The starting design was an 84-residue minibinder, modelled with its first and third helices lying against a Corynebacterium protein, the methylated-DNA-[protein]-cysteine S-methyltransferase DNA binding domain-containing protein. Nothing was measured in a lab: the structures were predicted, and every effect was judged from the computed interface.

The target sequence: MGTDCSQHVPLSDLTERVLADVDTIPSGAVTTYGDIARRVGCGARHVGSIMRRYGALTAWWRVVRADGTLAVADRAIEHWDRENIAHNGKRVDLSQCYYQP

The starting binder: NEREIREFYKKLRKAMKALTTLYLLKKEEPGSKKIRRELKKAMKTFEKYYKYAKEQANKGDKTMLILMPIIEEIMEEIKRLLSQ

The two are predicted to dock like this:
Amino acid sequence: MGTDCSQHVPLSDLTERVLADVDTIPSGAVTTYGDIARRVGCGARHVGSIMRRYGALTAWWRVVRADGTLAVADRAIEHWDRENIAHNGKRVDLSQCYYQP
Amino acid sequence: NEREIREFYKKLRKAMKALTTLYLLKKEEPGSKKIRRELKKAMKTFEKYYKYAKEQANKGDKTMLILMPIIEEIMEEIKRLLSQ
Repeated sequence: MGTDCSQHVPLSDLTERVLADVDTIPSGAVTTYGDIARRVGCGARHVGSIMRRYGALTAWWRVVRADGTLAVADRAIEHWDRENIAHNGKRVDLSQCYYQP
Repeated sequence: NEREIREFYKKLRKAMKALTTLYLLKKEEPGSKKIRRELKKAMKTFEKYYKYAKEQANKGDKTMLILMPIIEEIMEEIKRLLSQ
């Protein structure tokens, strides 16, 4: 590609692959940033950056850290309750809701 | 309503994907009148989506507050491409 245009595109190919991967997660299931990274072939920090900027375009509440925490857990509680995702208000219980594609 | 908002998210994302394709095509065909017309159409679409997002944010939708600057950045990108 050219030197500059791909950095300013609204949705890069990698961003779309990350968001599409989250779209495959059914209601009531969660995944981790690291698992998304492994599935799409990038670094977990890059997935985190994509989710911070573009997460609103997908089911962002279904993506948590490996320990079950989410920086915006207070915003996720209603989603977790609606989908019966086990949690304690700050941390999802991955043993009960972990997405295994 | 909640269903309407979810449909808006799908439309916005689809429009962003289509615009990404236009960015790549403009790079391959920099003088294309067809691509310029499609960019102008995309601008109108994103202006409509920005208006909707602003209306929902004014009603207290915090997710729409997050989306507004993303849509603004996209509109600025389209303007830049049209000025070329």

Along binder helix 1, L19, T20 and Y23 followed the target's H8 to L11 stretch, while L12 and M16 reached target L57. Binder R13 formed salt bridges with target E16 and D23, and binder E2 with target R82. From helix 3, T63 and L67 rested on target A56, E73 paired with target R53, and I74 touched target P10. Each mutant was compared with the parent sequence, meaning the best design up to that point.

The R13V mutant scored far below the parent sequence. The arginine had paired with target E16 and D23 while lying against target L19 and L57. Valine has neither the charge nor the reach for that, which probably explains the loss, although the mutant could not be placed reliably on the target.

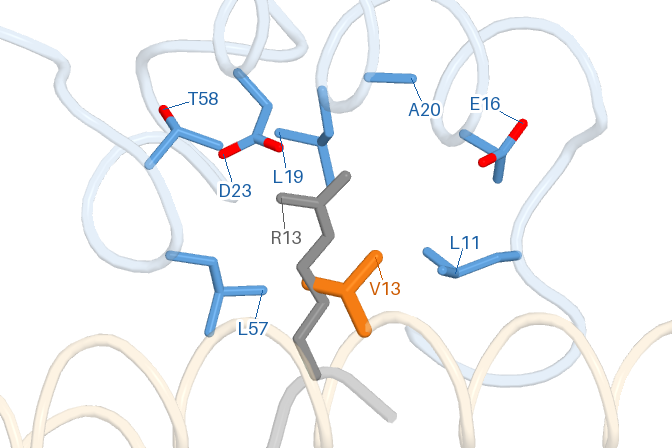
R13V near target E16, L19, D23 and L57, with the old side chain in gray, the new one in orange and target residues in blue. Only one of the repeated predictions is pictured each time, with dashes for its possible hydrogen bonds; some don't hold up in repeat predictions, and the text doesn't count them.

Together, M16L and E77H underperformed in silico. Binder M16 had sat among target P10, L11, Y54 and L57, whereas E77, on helix 3, only grazed target H8. A poorer fit of branched leucine in that hydrophobic patch is plausible, but the mutant's placement was uncertain and the mutations were not separated.

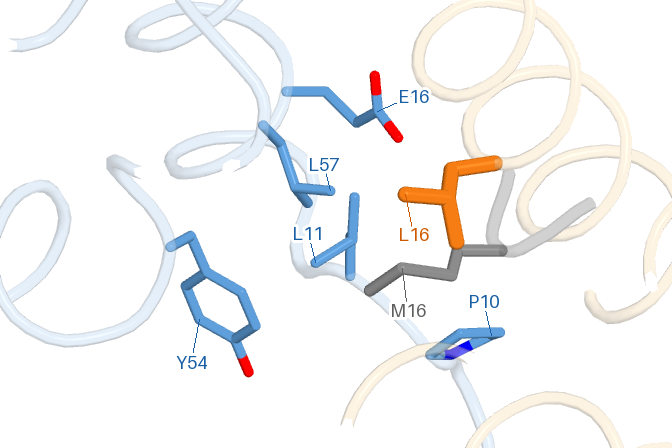
M16L among target P10, L11, Y54 and L57.

T20K was predicted to weaken binding. The threonine had leaned on target V9 and hydrogen-bonded to the backbone of target L11. No dependable pose emerged for the mutant, so it is only an inference that a long lysine is a poor substitute for a short hydroxyl-bearing side chain so close to the loop.

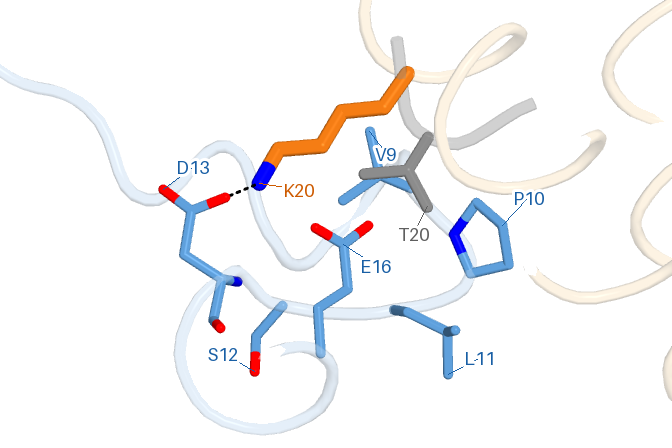
T20K beside the target stretch from V9 to D13.

The calculation strongly disfavored R13F combined with E77S. Phenylalanine offers hydrophobic bulk, but it cannot replace the arginine's salt bridges to target E16 and D23. Since binder E77 had made so little contact, position 13 was the likelier cause, though there was no trustworthy arrangement of the complex to check this against.

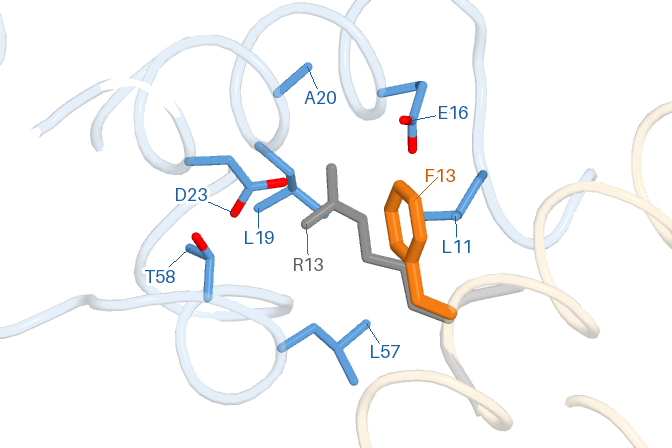
R13F, with the mutant laid onto the earlier design's pose, near target E16, L19, D23 and L57.

E2K scored about level with the parent sequence and was not kept. At the start of helix 1, it replaced a salt bridge to target R82 with a positive charge close to that same arginine. Tolerance of an outright charge reversal suggests that this peripheral pair contributed little.

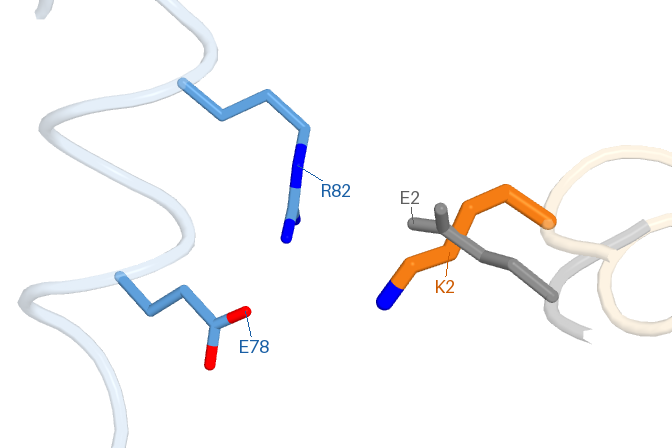
E2K near target E78 and R82.

The double mutant Y9L and T63D outperformed the parent sequence in silico by a wide margin, and both mutations were carried forward. On helix 1, Y9 had only brushed target A56 and L57, whereas the leucine settled against L57. On helix 3, T63 had rested on target A56; the aspartate instead lay against target W60, hydrogen-bonded to W60 and H79, and formed a salt bridge with R75. Binder Y23 also picked up target S6. A carboxylate suits that cluster of hydrogen-bond donors, but this mutant alone could not divide the credit between the mutations.

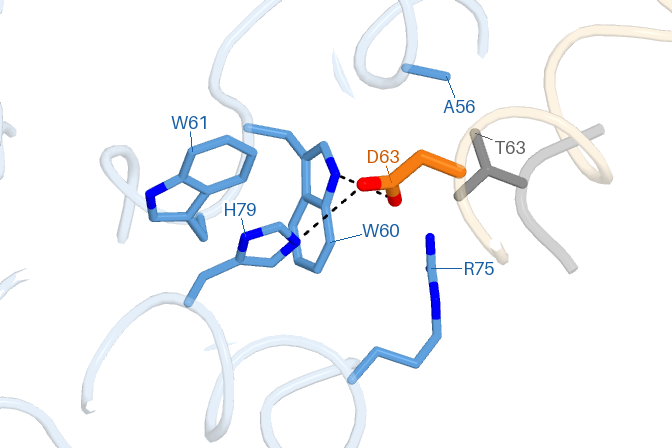
T63D with target A56, W60, R75 and H79.

I66K made no appreciable difference to the calculation and was left behind. The helix 3 isoleucine had touched target A56, while the lysine came near the like-charged target R75, and binder Y23 lost target S6. Apparently none of these changes mattered much.

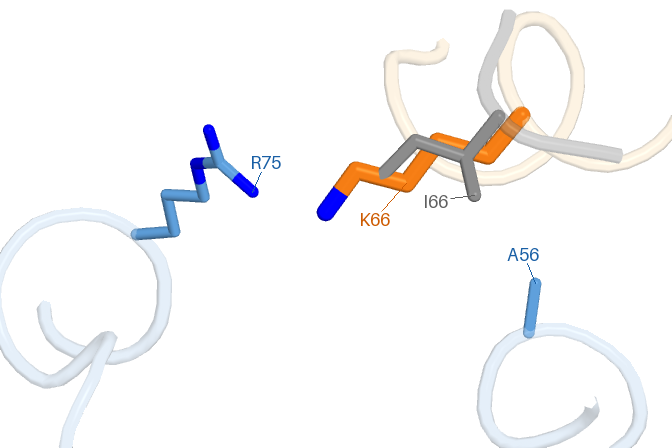
I66K near target A56 and R75.

Pairing T20M with D63I was predicted to weaken binding greatly. Isoleucine held no stable contact where the aspartate had engaged target W60, R75 and H79. Methionine lay along target L11, S12 and D13 but lacked the threonine's backbone hydrogen bond. The binder shifted, its L19 moving from target P10 to L11 and its I70 and E73 reaching target L57 and Y54, respectively. Each mutation removed a polar attachment, so either or both could have been responsible.

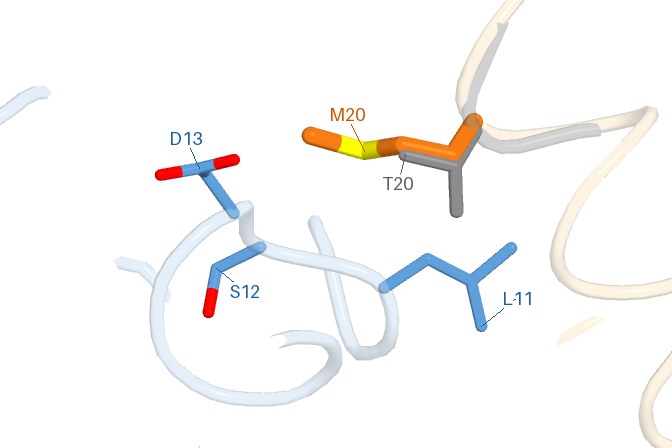
T20M beside target L11, S12 and D13, with the old binder laid onto the new pose.

M16R underperformed badly in silico. The arginine kept the methionine's contacts with target L11 and L57, and even added target L19 and a salt bridge to target E16. However, the pose moved, with binder R13 losing target L19 and binder T20 losing target V9. A charge in this hydrophobic patch may have been costly in itself, and it may also have competed with R13 for the same partners.

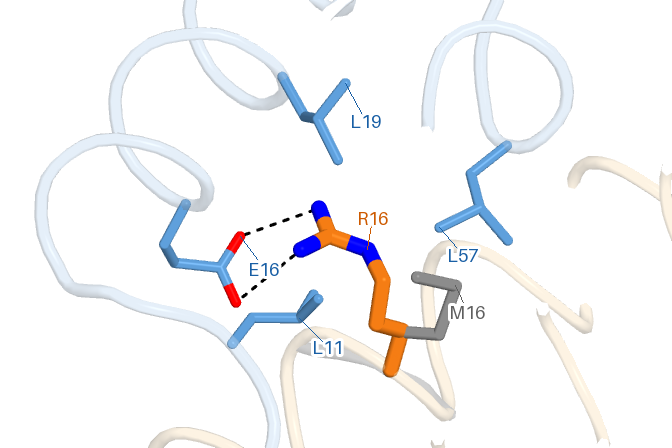
M16R among target L11, E16, L19 and L57, with the old binder laid onto the new pose.

A mutant carrying R13E and Y23N scored far below the parent sequence. Position 13 now presented a negative charge to target D23 where there had been salt bridges. The asparagine kept the tyrosine's hydrogen bond to the backbone of target H8 but not the ring's packing against S6, H8 and V9, and binder D63 lost its bond to target H79. Charge repulsion fitted the earlier results at position 13, though the lost ring may have added to the damage.

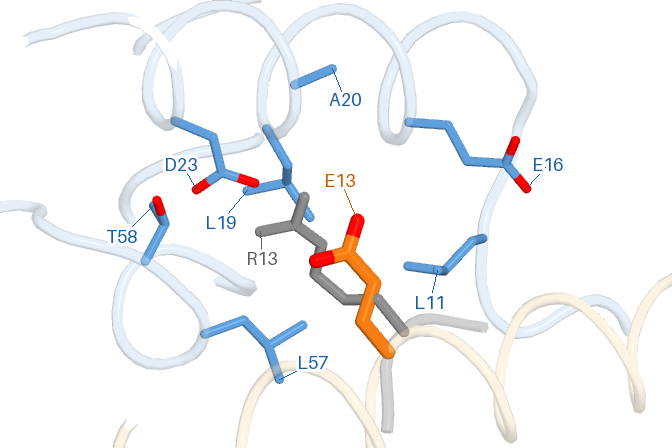
R13E near target E16, L19, D23 and L57.

On its own, D63Y was disfavored by the calculation. The tyrosine lay against target A56 and hydrogen-bonded to its backbone, abandoning target W60, R75 and H79 as the binder shifted. Because binder L9 was still present, this mutant showed that the aspartate mattered to the prediction in its own right.

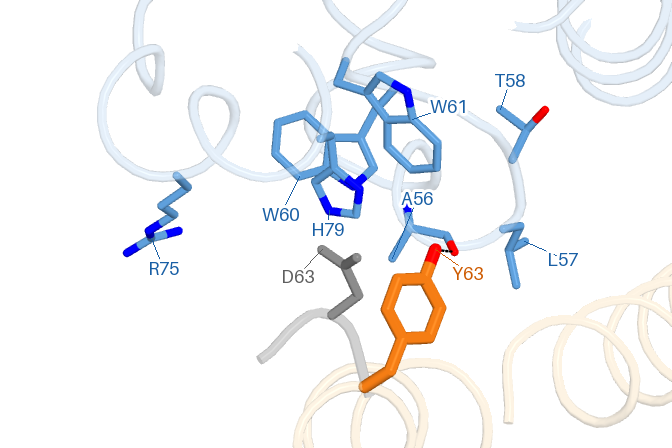
D63Y with target A56, W60, R75 and H79.

M16A scored below the parent sequence. Alanine still touched target L11 but no longer reached L57, presumably leaving the hydrophobic patch underfilled. Elsewhere, binder R6 came near the like-charged target R62, and binder Y23 lost target S6. Shortening this side chain was less harmful than replacing it with arginine had been.

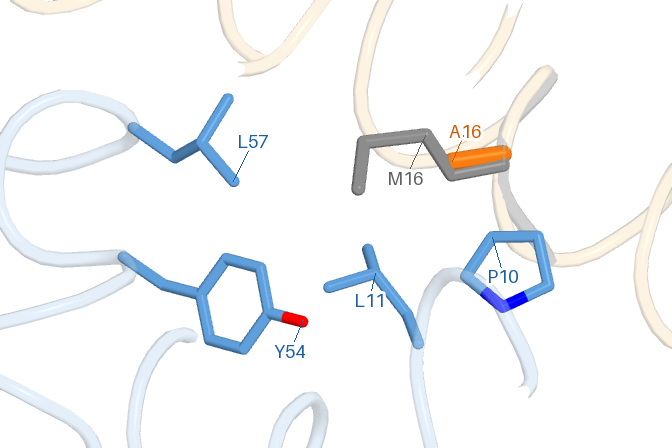
M16A among target P10, L11, Y54 and L57.

I74M was predicted to strengthen binding and became part of the parent sequence. Although I74 had touched target P10 in the starting design, by this stage it had no consistent partner. Methionine reached P10 from helix 3, and binder T20 also gained that proline, while binder Y23 lost target S6. The longer, more flexible side chain probably spanned a gap that isoleucine could not.

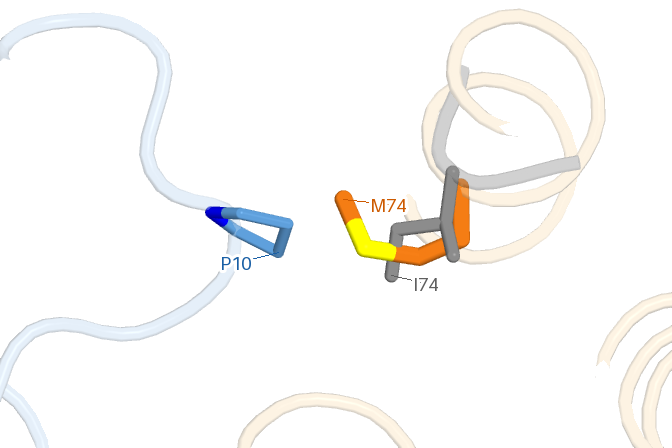
I74M beside target P10.

With E2R, the prediction was essentially unchanged, and the glutamate stayed. In the parent sequence E2 only skimmed target R82; the new arginine lay against it despite their shared charge. As with lysine, this end of helix 1 seemed indifferent to the sign of the charge.

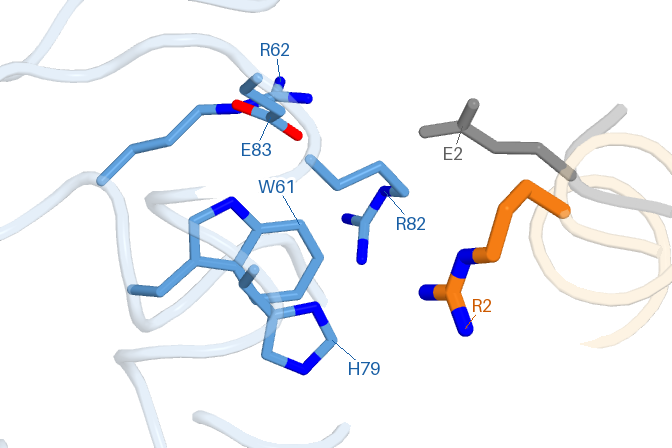
E2R near target R62, H79, R82 and E83.

The calculation heavily disfavored T20Y. The ring made contact with target V9, L11 and S12, but the threonine's hydrogen bond to the L11 backbone and its contact with P10 were gone, and binder D63 lost its bond to target W60. Taken with the lysine and methionine mutants, this suggested that extra bulk could not replace a small residue bonded directly to the loop.

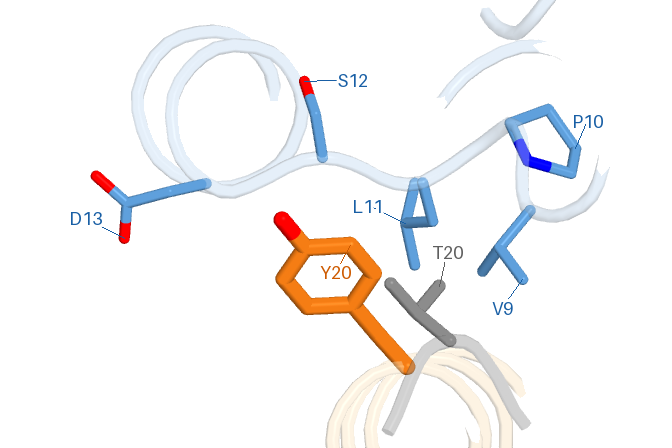
T20Y beside target V9, P10, L11 and S12.

D63F fell far short of the parent sequence in silico. Phenylalanine touched target A56 and could not make the aspartate's hydrogen bonds to target W60 and H79. Contacts changed along helix 3 as well: I66 and L67 left target A56, while I70 gained target L57 and E73 bonded to target Y54. Those additions evidently did not make up for the losses.

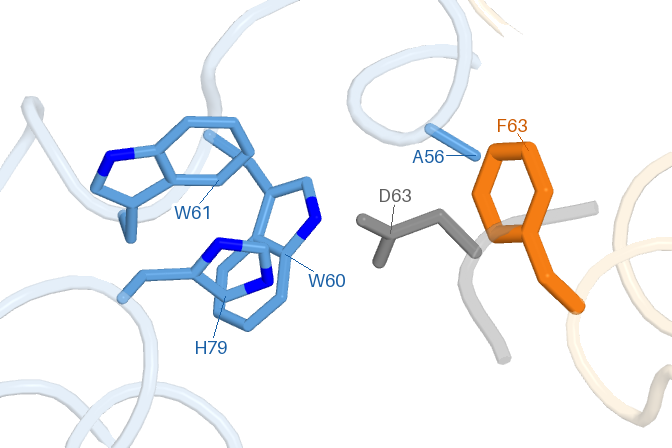
D63F with target A56, W60, W61 and H79.

The L67V mutant scored above the parent sequence and replaced it. Valine touched the same target residues as leucine, A56 and L57, so its own contacts did not explain the gain. Around it, binder I70 gained target L57, binder L12 lost it, and binder R6 approached target R62. The smaller side chain may have let helix 3 seat more comfortably, but that is conjecture.

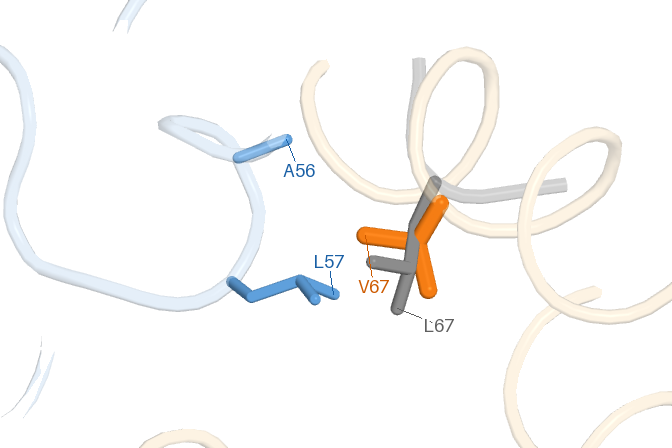
L67V against target A56 and L57.

D63P was predicted to weaken binding sharply. Proline found no lasting partner in place of the aspartate's hydrogen bonds to target W60 and H79, and on helix 1 binder K17 came away from target L11 and E16. Proline may also have disturbed helix 3, but the missing carboxylate was the feature common to every replacement of D63.

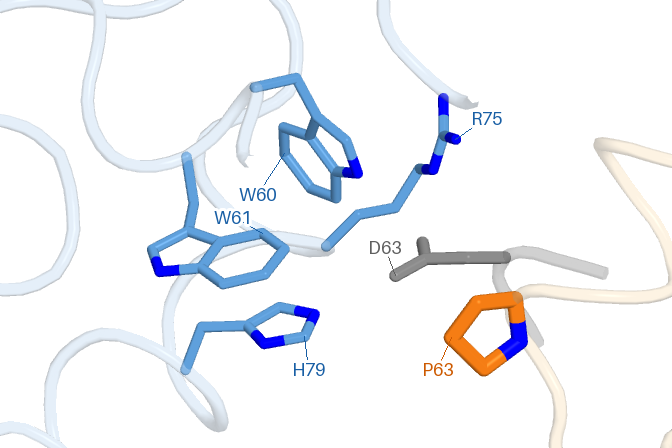
D63P near target W60, W61, R75 and H79.

T21E was neither favored nor disfavored by the calculation, and it was not adopted. Although this helix 1 position is next to binder T20, neither threonine nor glutamate made persistent contact with the target, which probably explains the indifference.

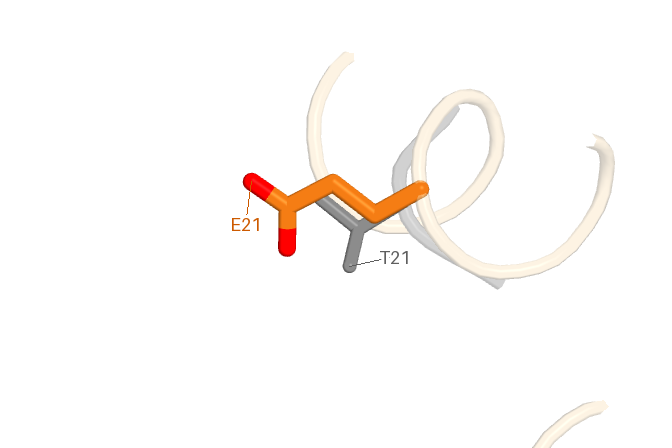
T21E, with no target residue close enough to be drawn.

The best design overall carried Y9L, T63D, L67V and I74M. It scored far above the starting design, and its interface was predicted with confidence.

Its sequence: NEREIREFLKKLRKAMKALTTLYLLKKEEPGSKKIRRELKKAMKTFEKYYKYAKEQANKGDKDMLIVMPIIEEMMEEIKRLLSQ

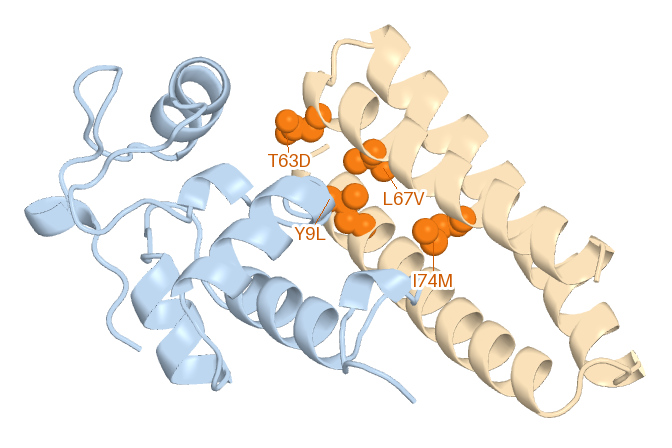
The whole final complex, with the target in pale blue, the binder in pale orange and the side chains that differ from the start as orange spheres.

For this target, the predictions favored a hydrophobic center held by well-placed polar side chains. On binder helix 1, that meant arginine at 13 to meet target E16 and D23, a long uncharged methionine at 16 against target L11, Y54 and L57, and a compact threonine at 20 bonded to the target's L11 backbone. On helix 3, it meant aspartate at 63 to accept hydrogen bonds from target W60 and H79, valine in preference to leucine at 67 over target A56 and L57, and methionine at 74 to reach target P10. Binder L9 and Y23 added packing, although neither was tested alone.

The changes to avoid, by the same predictions, were removing or reversing the positive charge at 13, putting a charged or very small residue at 16, enlarging 20, and exchanging the aspartate at 63 for an aromatic or nonpolar residue. Binder positions 2, 21 and 66 tolerated the charge changes tried. New contacts were not enough by themselves, since several mutants gained them and still underperformed in silico, while the favored ones kept the main polar attachments in place and adjusted the packing around them.